The surface this nanobody covers is a mostly helical patch of the bacterial large ribosomal subunit protein uL18, where nonpolar side chains sit among lysines and glutamates.

Target sequence: MKKQSKLQRKRRVRAKVSGTSTRPRLSVFRSSKFIYAQIIDDTKSKTLVSFSSRNLPAKVAKIAKTEVAGLVGEELAKRAKRKKITKVVFDRGSYKYHGRIEALAEGARKGGLKF

Starting nanobody: QVQLVESGGGLVQPGGSLRLSCAASGFLLDDDEIALLGWFRQAPGQGLEAVAAIVPKYDYTYYADSVKGRFTISRDNSKNTLYLQMNSLRAEDTAVYYCAADTDEDSDDLYSFEYWGQGTLVTVSS

The predicted pose of the binder on its target:
Amino acid sequence: MKKQSKLQRKRRVRAKVSGTSTRPRLSVFRSSKFIYAQIIDDTKSKTLVSFSSRNLPAKVAKIAKTEVAGLVGEELAKRAKRKKITKVVFDRGSYKYHGRIEALAEGARKGGLKF
Amino acid sequence: QVQLVESGGGLVQPGGSLRLSCAASGFLLDDDEIALLGWFRQAPGQGLEAVAAIVPKYDYTYYADSVKGRFTISRDNSKNTLYLQMNSLRAEDTAVYYCAADTDEDSDDLYSFEYWGQGTLVTVSS
Repeated sequence: MKKQSKLQRKRRVRAKVSGTSTRPRLSVFRSSKFIYAQIIDDTKSKTLVSFSSRNLPAKVAKIAKTEVAGLVGEELAKRAKRKKITKVVFDRGSYKYHGRIEALAEGARKGGLKF
Repeated sequence: QVQLVESGGGLVQPGGSLRLSCAASGFLLDDDEIALLGWFRQAPGQGLEAVAAIVPKYDYTYYADSVKGRFTISRDNSKNTLYLQMNSLRAEDTAVYYCAADTDEDSDDLYSFEYWGQGTLVTVSS
């Protein structure tokens, strides 16, 4: 009884990131070829803004995956600004904050998103 | 009839600067059909190297690692001209520089640009 309770306390439980209408969630997904970003209002289960590296010319998306991730973040932020979204909660999911994920986040900040 | 004409090349000392221009005629640089604009170079005895590119629709710029922080691609749509500002030039930047334009969003062959200029020579030497 008490041994299992101590084991449960030692295990780290990852909190899920949730967004609201006033501070929606910036969610990222990375495949081997592409990176995708969405701004989601979790109270309505609706995607407010999205952009991905699939929206770019194939020549560019192929040669510079990390730089393209930065552009995806920056363009997402510009689209968010047109919808008057400036503050988000960044949700890196299970990805580590480096490489393409970091580049996307820094691009989003450059484009005017705050998180 | 589509044409791209480069200018601004010449002889410059190491550490110097040059600005290349690429005047476009027969199409507009801000035309929605233009997927990609770019600068390429070919050094003596070397293959063609992509130097910089711009995606006009998103105003995105790409630079080769060898030129990052030193070169800047830009355009002036009112003059229908693409630019390459080259700072902190090095001997290894010596090459013939070409501008190029492409409308094909789906091909991933970097050297399949539809339109090419004739090139302008940049020589970096003491």

Residues are numbered sequentially, without an antibody numbering scheme. At the start, the binder's CDR2 loop lies across target residues including F51, P57, I63 and L71, while CDR3 gathers around the target's K59 and K62. Every structure and outcome here reflects a computational view of the interface, not a laboratory measurement.

Under the Y62V and D109F variant, interaction with the target is predicted to be favoured. In CDR2, the tyrosine rests against the target's I63 and E67; the smaller valine keeps I63 and meets A64 instead, and the binder's framework residue A50 also reaches I63. Position 109, in CDR3, only grazes the target's K59 before and after, so a closer fit around the valine is the likelier explanation, though the pair cannot establish that. Both mutations enter the working design.

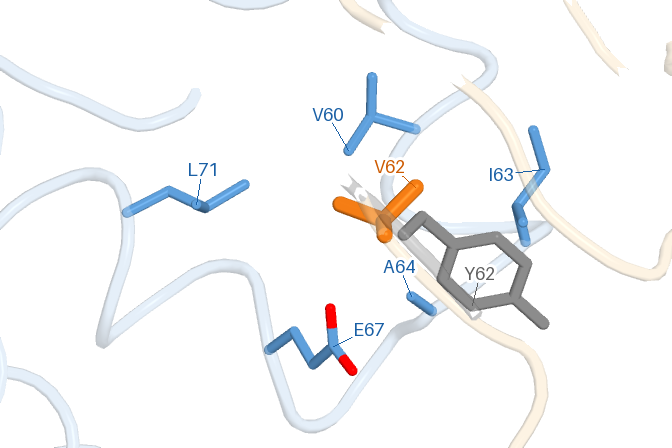
Y62V beside target residues I63, A64 and E67, with the old side chain in gray, the new one in orange and the target's residues in blue. Dashes in these pictures mark polar contacts in a single prediction; a bond that most other predictions lack is treated as absent in the text.

Predicted binding after D102Q and F109E is reduced. In CDR3, D102 forms a salt bridge with the target's K59, which the neutral glutamine hardly reaches, and the binder's S112 loses its hydrogen bond to the same lysine. E109 adds a backbone hydrogen bond to K59, apparently too little to replace the charge pair. Neither mutation is kept.

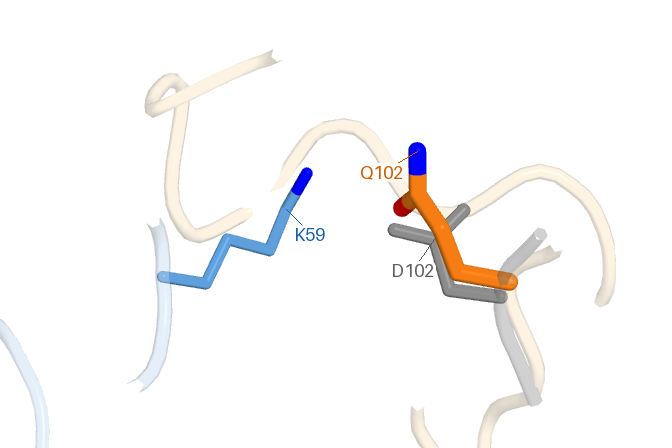
D102Q beside the target's K59.

L36V and S107Y, applied to the working design, yield a looser predicted binder and are set aside. L36 in CDR1 spans the target's P57 and K59, whereas the shorter valine reaches only P57. The tyrosine in CDR3 simply retains serine's backbone hydrogen bond to K59. Less packing around that lysine may be the cost, even though the binder's V62 gains contact with the target's V60 and E67.

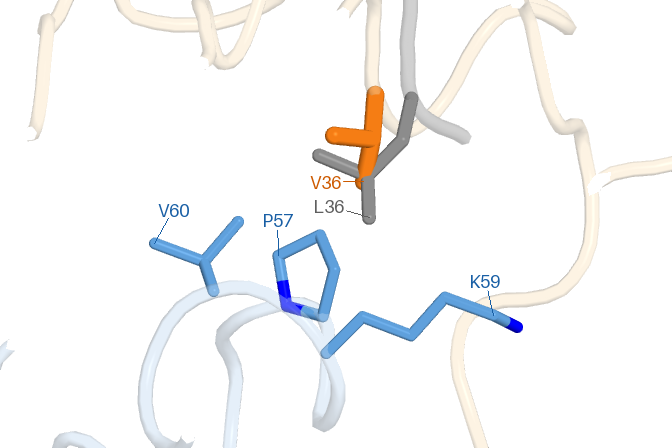
L36V near target residues P57, K59 and V60.

The D108F and F109W changes seem to hurt modelled binding, so the working design stands. Phenylalanine lies against the target's A58 and K62 as aspartate does, and tryptophan remains at the fringe of K59. The binder's S107 loses its backbone hydrogen bond to K59, perhaps because the bulky rings disturb this stretch of CDR3.

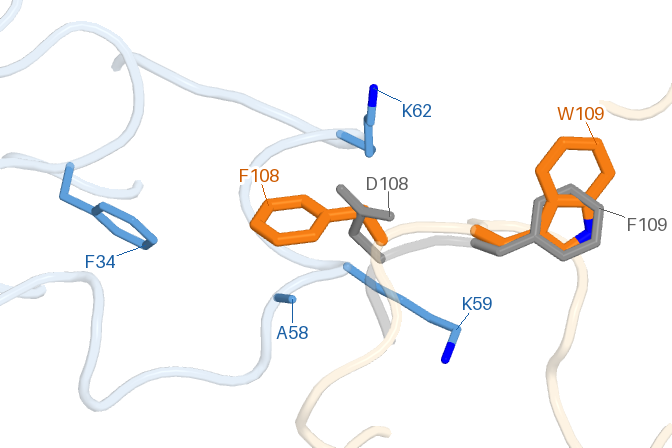
D108F and F109W with target residues A58, K59 and K62.

The Y60E and D108W variant is expected to associate far less readily than the working design, and is dropped. Before the change, Y60 in CDR2 lies along the target's L71, E74 and E75 and hydrogen-bonds to E75, while D108 meets the target's A58 and K62. The variant cannot be placed reliably, so its contacts are unknown. Replacing a ring with a negative charge beside glutamates is a plausible problem, but the tryptophan may contribute too.

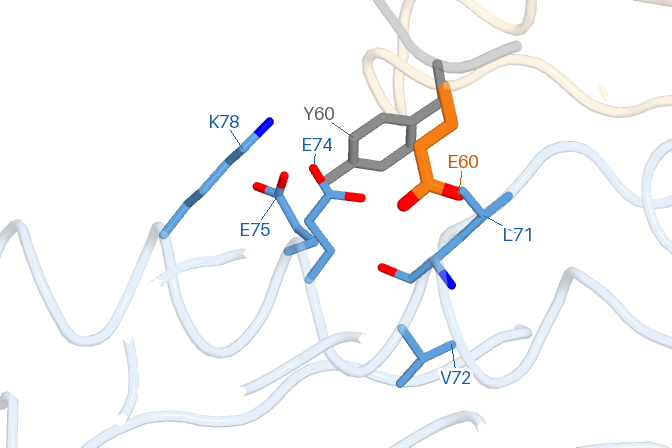
Y60E laid onto the earlier design's pose, near target residues L71, E74 and E75.

With L36E and S107F, the binder likely ranks far below the working design, which again stays. Glutamate puts a charge where leucine lies against the target's P57 and K59, and phenylalanine adds bulk where serine makes a backbone hydrogen bond to K59. Either could spoil the fit, but there is no trustworthy arrangement of the complex to show how.

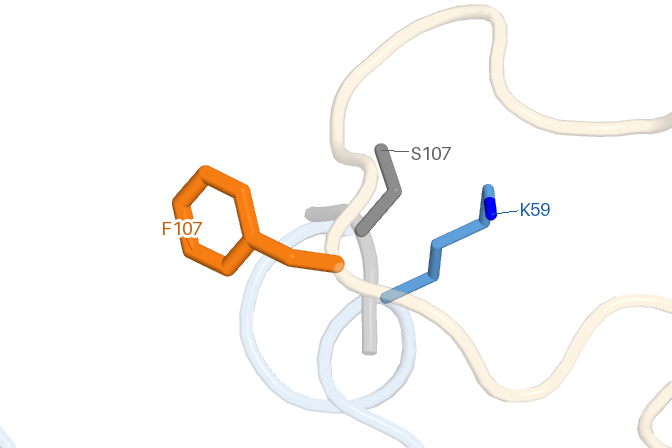
S107F laid onto the earlier design's pose, beside the target's K59.

Under the Y58F and Y60F variant, the computed interaction is more favourable. Both CDR2 rings lose their hydroxyl groups. F58 stays against the target's F51, L56 and E75 but gives up a hydrogen bond to the N55 backbone. F60 gives up its hydrogen bonds to the target's E75, keeps its packing and adds L56. This suggests that the rings matter more here than the hydrogen bonds, which must compete with water. Both mutations are carried forward, with their separate effects unresolved.

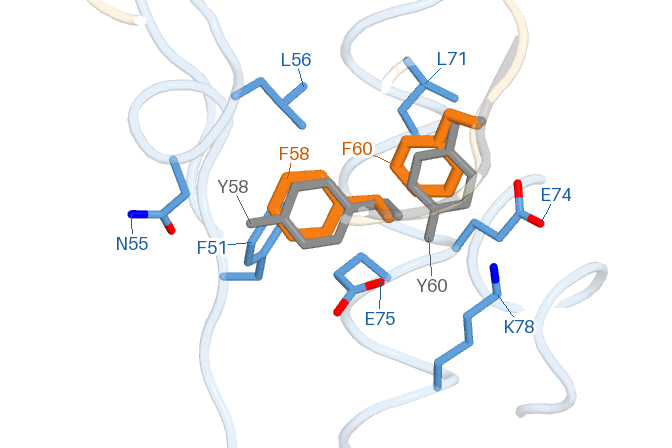
Y58F and Y60F among target residues F51, N55, L56, L71 and E75.

Binding after V55L is predicted to improve. In CDR2, valine touches only the target's P57, while the longer leucine also reaches V60. The binder's A35 and A53 now meet the target's P57 and I63, respectively, although F60 slips off the target's L56 and V62 trades I63 for E67. This lone mutation earns the credit, probably by filling nonpolar space, and joins the working design.

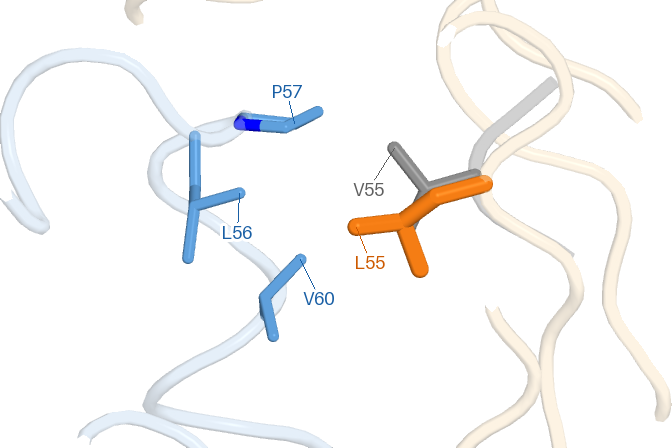
V55L beside target residues L56, P57 and V60.

D106I and D108Q yield a binder predicted to be about equivalent to the working design, and are not adopted. Position 106 in CDR3 only brushes the target's A58 either way. Q108 keeps the packing against the target's A58 and K62 but loses the salt bridge to K62. That bridge may be dispensable, or a new one between the binder's D104 and the target's K59 may compensate.

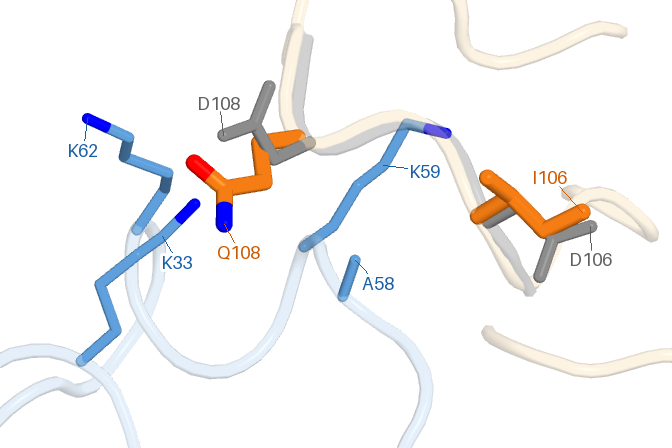
D108Q and D106I near target residues A58, K59 and K62.

The D102Q and F113W changes seem to hurt predicted binding badly, and both are discarded. In CDR3, tryptophan leans on the target's K59 just as phenylalanine does, but glutamine again forfeits the salt bridge. The binder's A35 and A53 also lose their contacts. The repeated setback with D102Q points to the charge pair, though the larger ring may add to the damage.

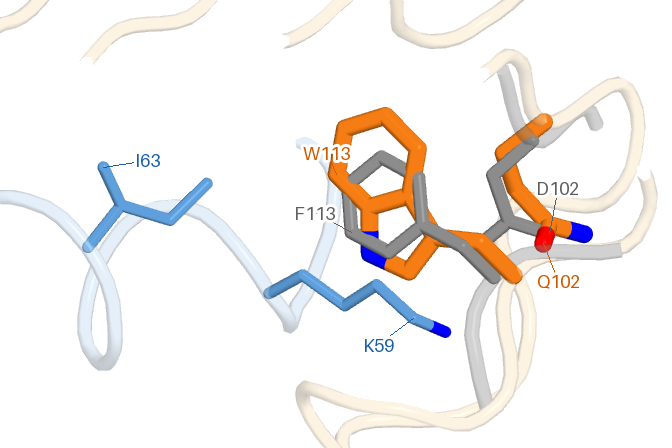
F113W and D102Q with the target's K59 and I63.

The V62Y variant, which restores the starting tyrosine, is modelled to associate far less readily. Valine sits against the target's A64, E67 and L71. Tyrosine exchanges L71 for I63 and even hydrogen-bonds to its backbone, but the binder's A53 loses I63 and F60 loses the target's E74 and E75. The large ring appears to make its own contacts at its neighbours' expense. This variant isolates position 62, and valine stays.

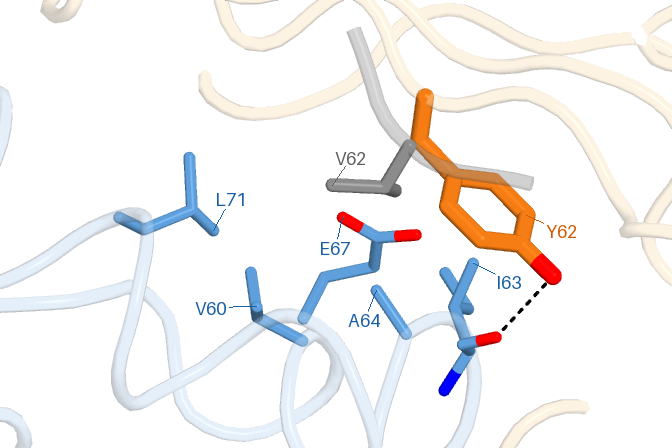
V62Y among target residues I63, A64, E67 and L71.

With F60V and D102W, the binder likely falls far below the working design, so neither is retained. The pair removes both the ring lying on the target's L71, E74 and E75 and the salt bridge to K59. No dependable bound structure emerges, and the two losses cannot be weighed separately.

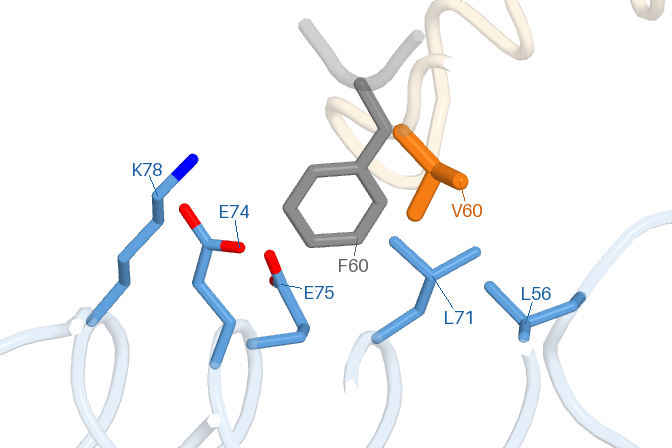
F60V laid onto the earlier design's pose, near target residues L71, E74 and E75.

Under the S107Y and D108Y variant, interaction is predicted to be strongly disfavoured, leaving the working design unchanged. Y107 gains a backbone hydrogen bond to the target's K59, which serine now only skims. Y108 keeps contact with the target's A58 and K62 but has no salt bridge. Since the Q108 variant tolerates losing that bridge, aromatic bulk in the loop is a reasonable suspect.

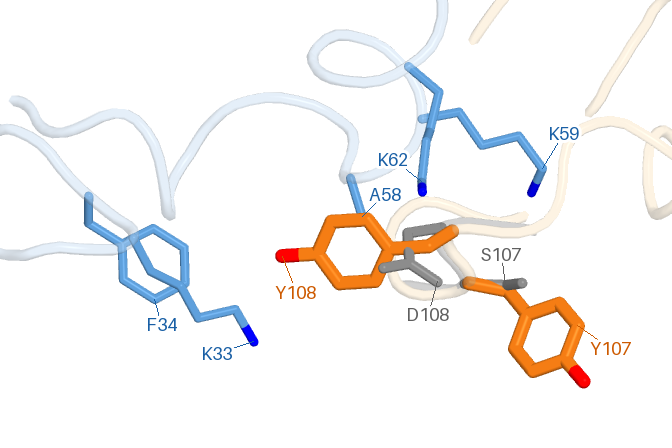
D108Y and S107Y near target residues A58, K59 and K62.

Computed binding after V62Y and E105T is sharply reduced, and the pair is left behind. In CDR3, threonine preserves the backbone-to-backbone hydrogen bond with the target's A58 and adds contact with P57. Meanwhile the binder's A53 again loses the target's I63, and F60 loses E75. The resemblance to V62Y alone suggests that tyrosine is the main cause.

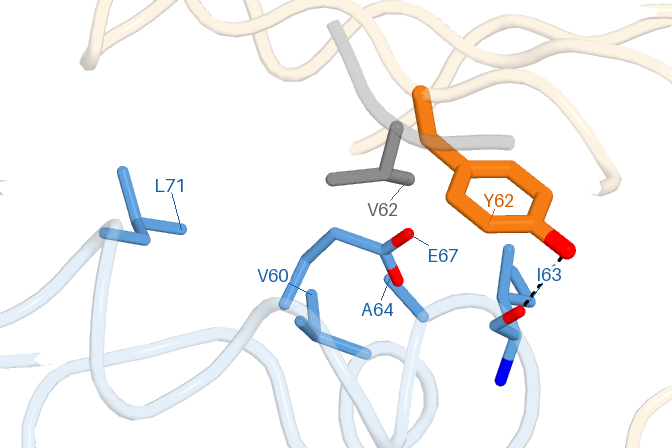
V62Y with target residues V60, I63, A64 and E67.

T61P and V62Y yield a much looser predicted binder and are also dropped. In CDR2, threonine's faint touch on the target's E67 disappears with proline, and tyrosine meets only the target's I63 in place of A64, E67 and L71. The binder's A50 and A53 both lose I63. Proline may constrain the backbone awkwardly, but tyrosine alone already brings a large setback.

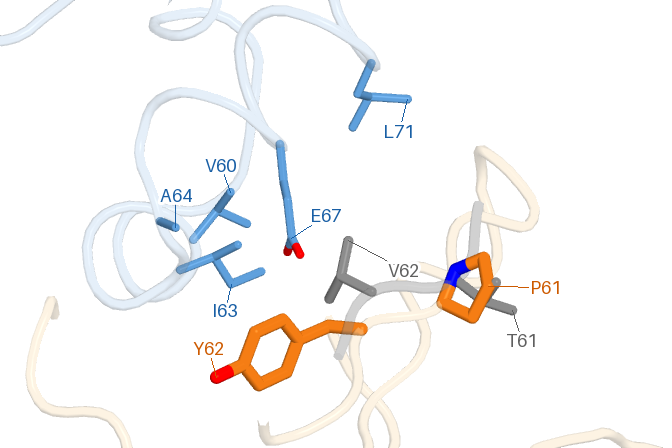
V62Y and T61P near target residues I63, A64, E67 and L71.

The F60Y and E105T changes seem to do little to predicted binding, so the working design stays. Tyrosine keeps the ring's packing, restores hydrogen bonds to the target's E75 and reaches K78, while threonine maintains the backbone bond to the target's A58. The extra contacts bring no clear net gain, suggesting that position 60 accepts either ring.

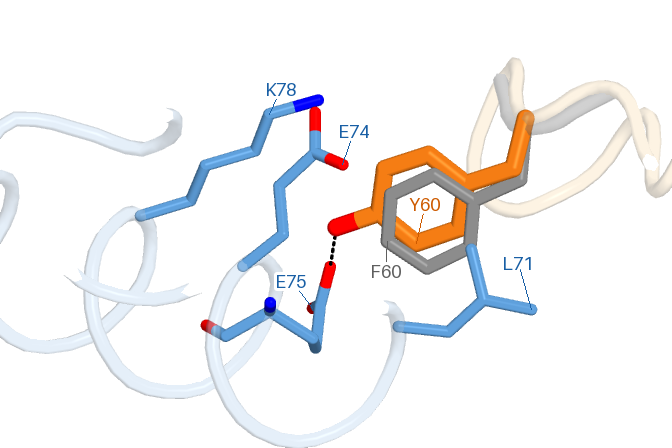
F60Y beside target residues L71, E74, E75 and K78.

The best design overall carries V55L, Y58F, Y60F, Y62V and D109F. It ranks far above the start in the predictions, with a confidently modelled interface.

Final sequence: QVQLVESGGGLVQPGGSLRLSCAASGFLLDDDEIALLGWFRQAPGQGLEAVAAILPKFDFTVYADSVKGRFTISRDNSKNTLYLQMNSLRAEDTAVYYCAADTDEDSDFLYSFEYWGQGTLVTVSS

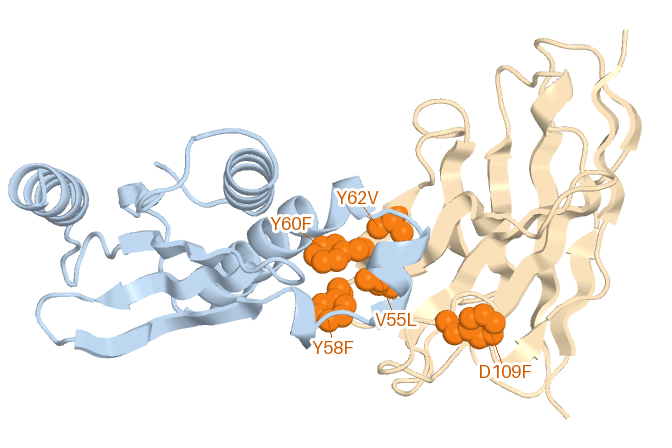
The whole final complex, with the target in pale blue, the binder in pale orange and side chains that differ from the start as orange spheres.

Against this target, the predictions favour a CDR2 with nonpolar side chains sized to their sites. Leucine at binder position 55 reaches the target's P57 and V60. Aromatic rings at 58 and 60 cover the target's F51, L56, L71 and nearby glutamates, with no apparent need for hydroxyls. A compact valine at 62 seems to let its neighbours settle against the target.

They also favour enclosing the target's K59 with the binder's negatively charged D102, hydrogen-bonding S112 and nonpolar L36 and F113, although the evidence here comes from contacts and paired mutations. Binder positions 105 and 106 look more tolerant, and F109 has no clear interface role. The clearest thing to avoid is tyrosine at binder position 62. The paired variants also argue against removing the charge at 102, losing the ring at 60, shortening or charging L36, and putting aromatic bulk at 107 or 108.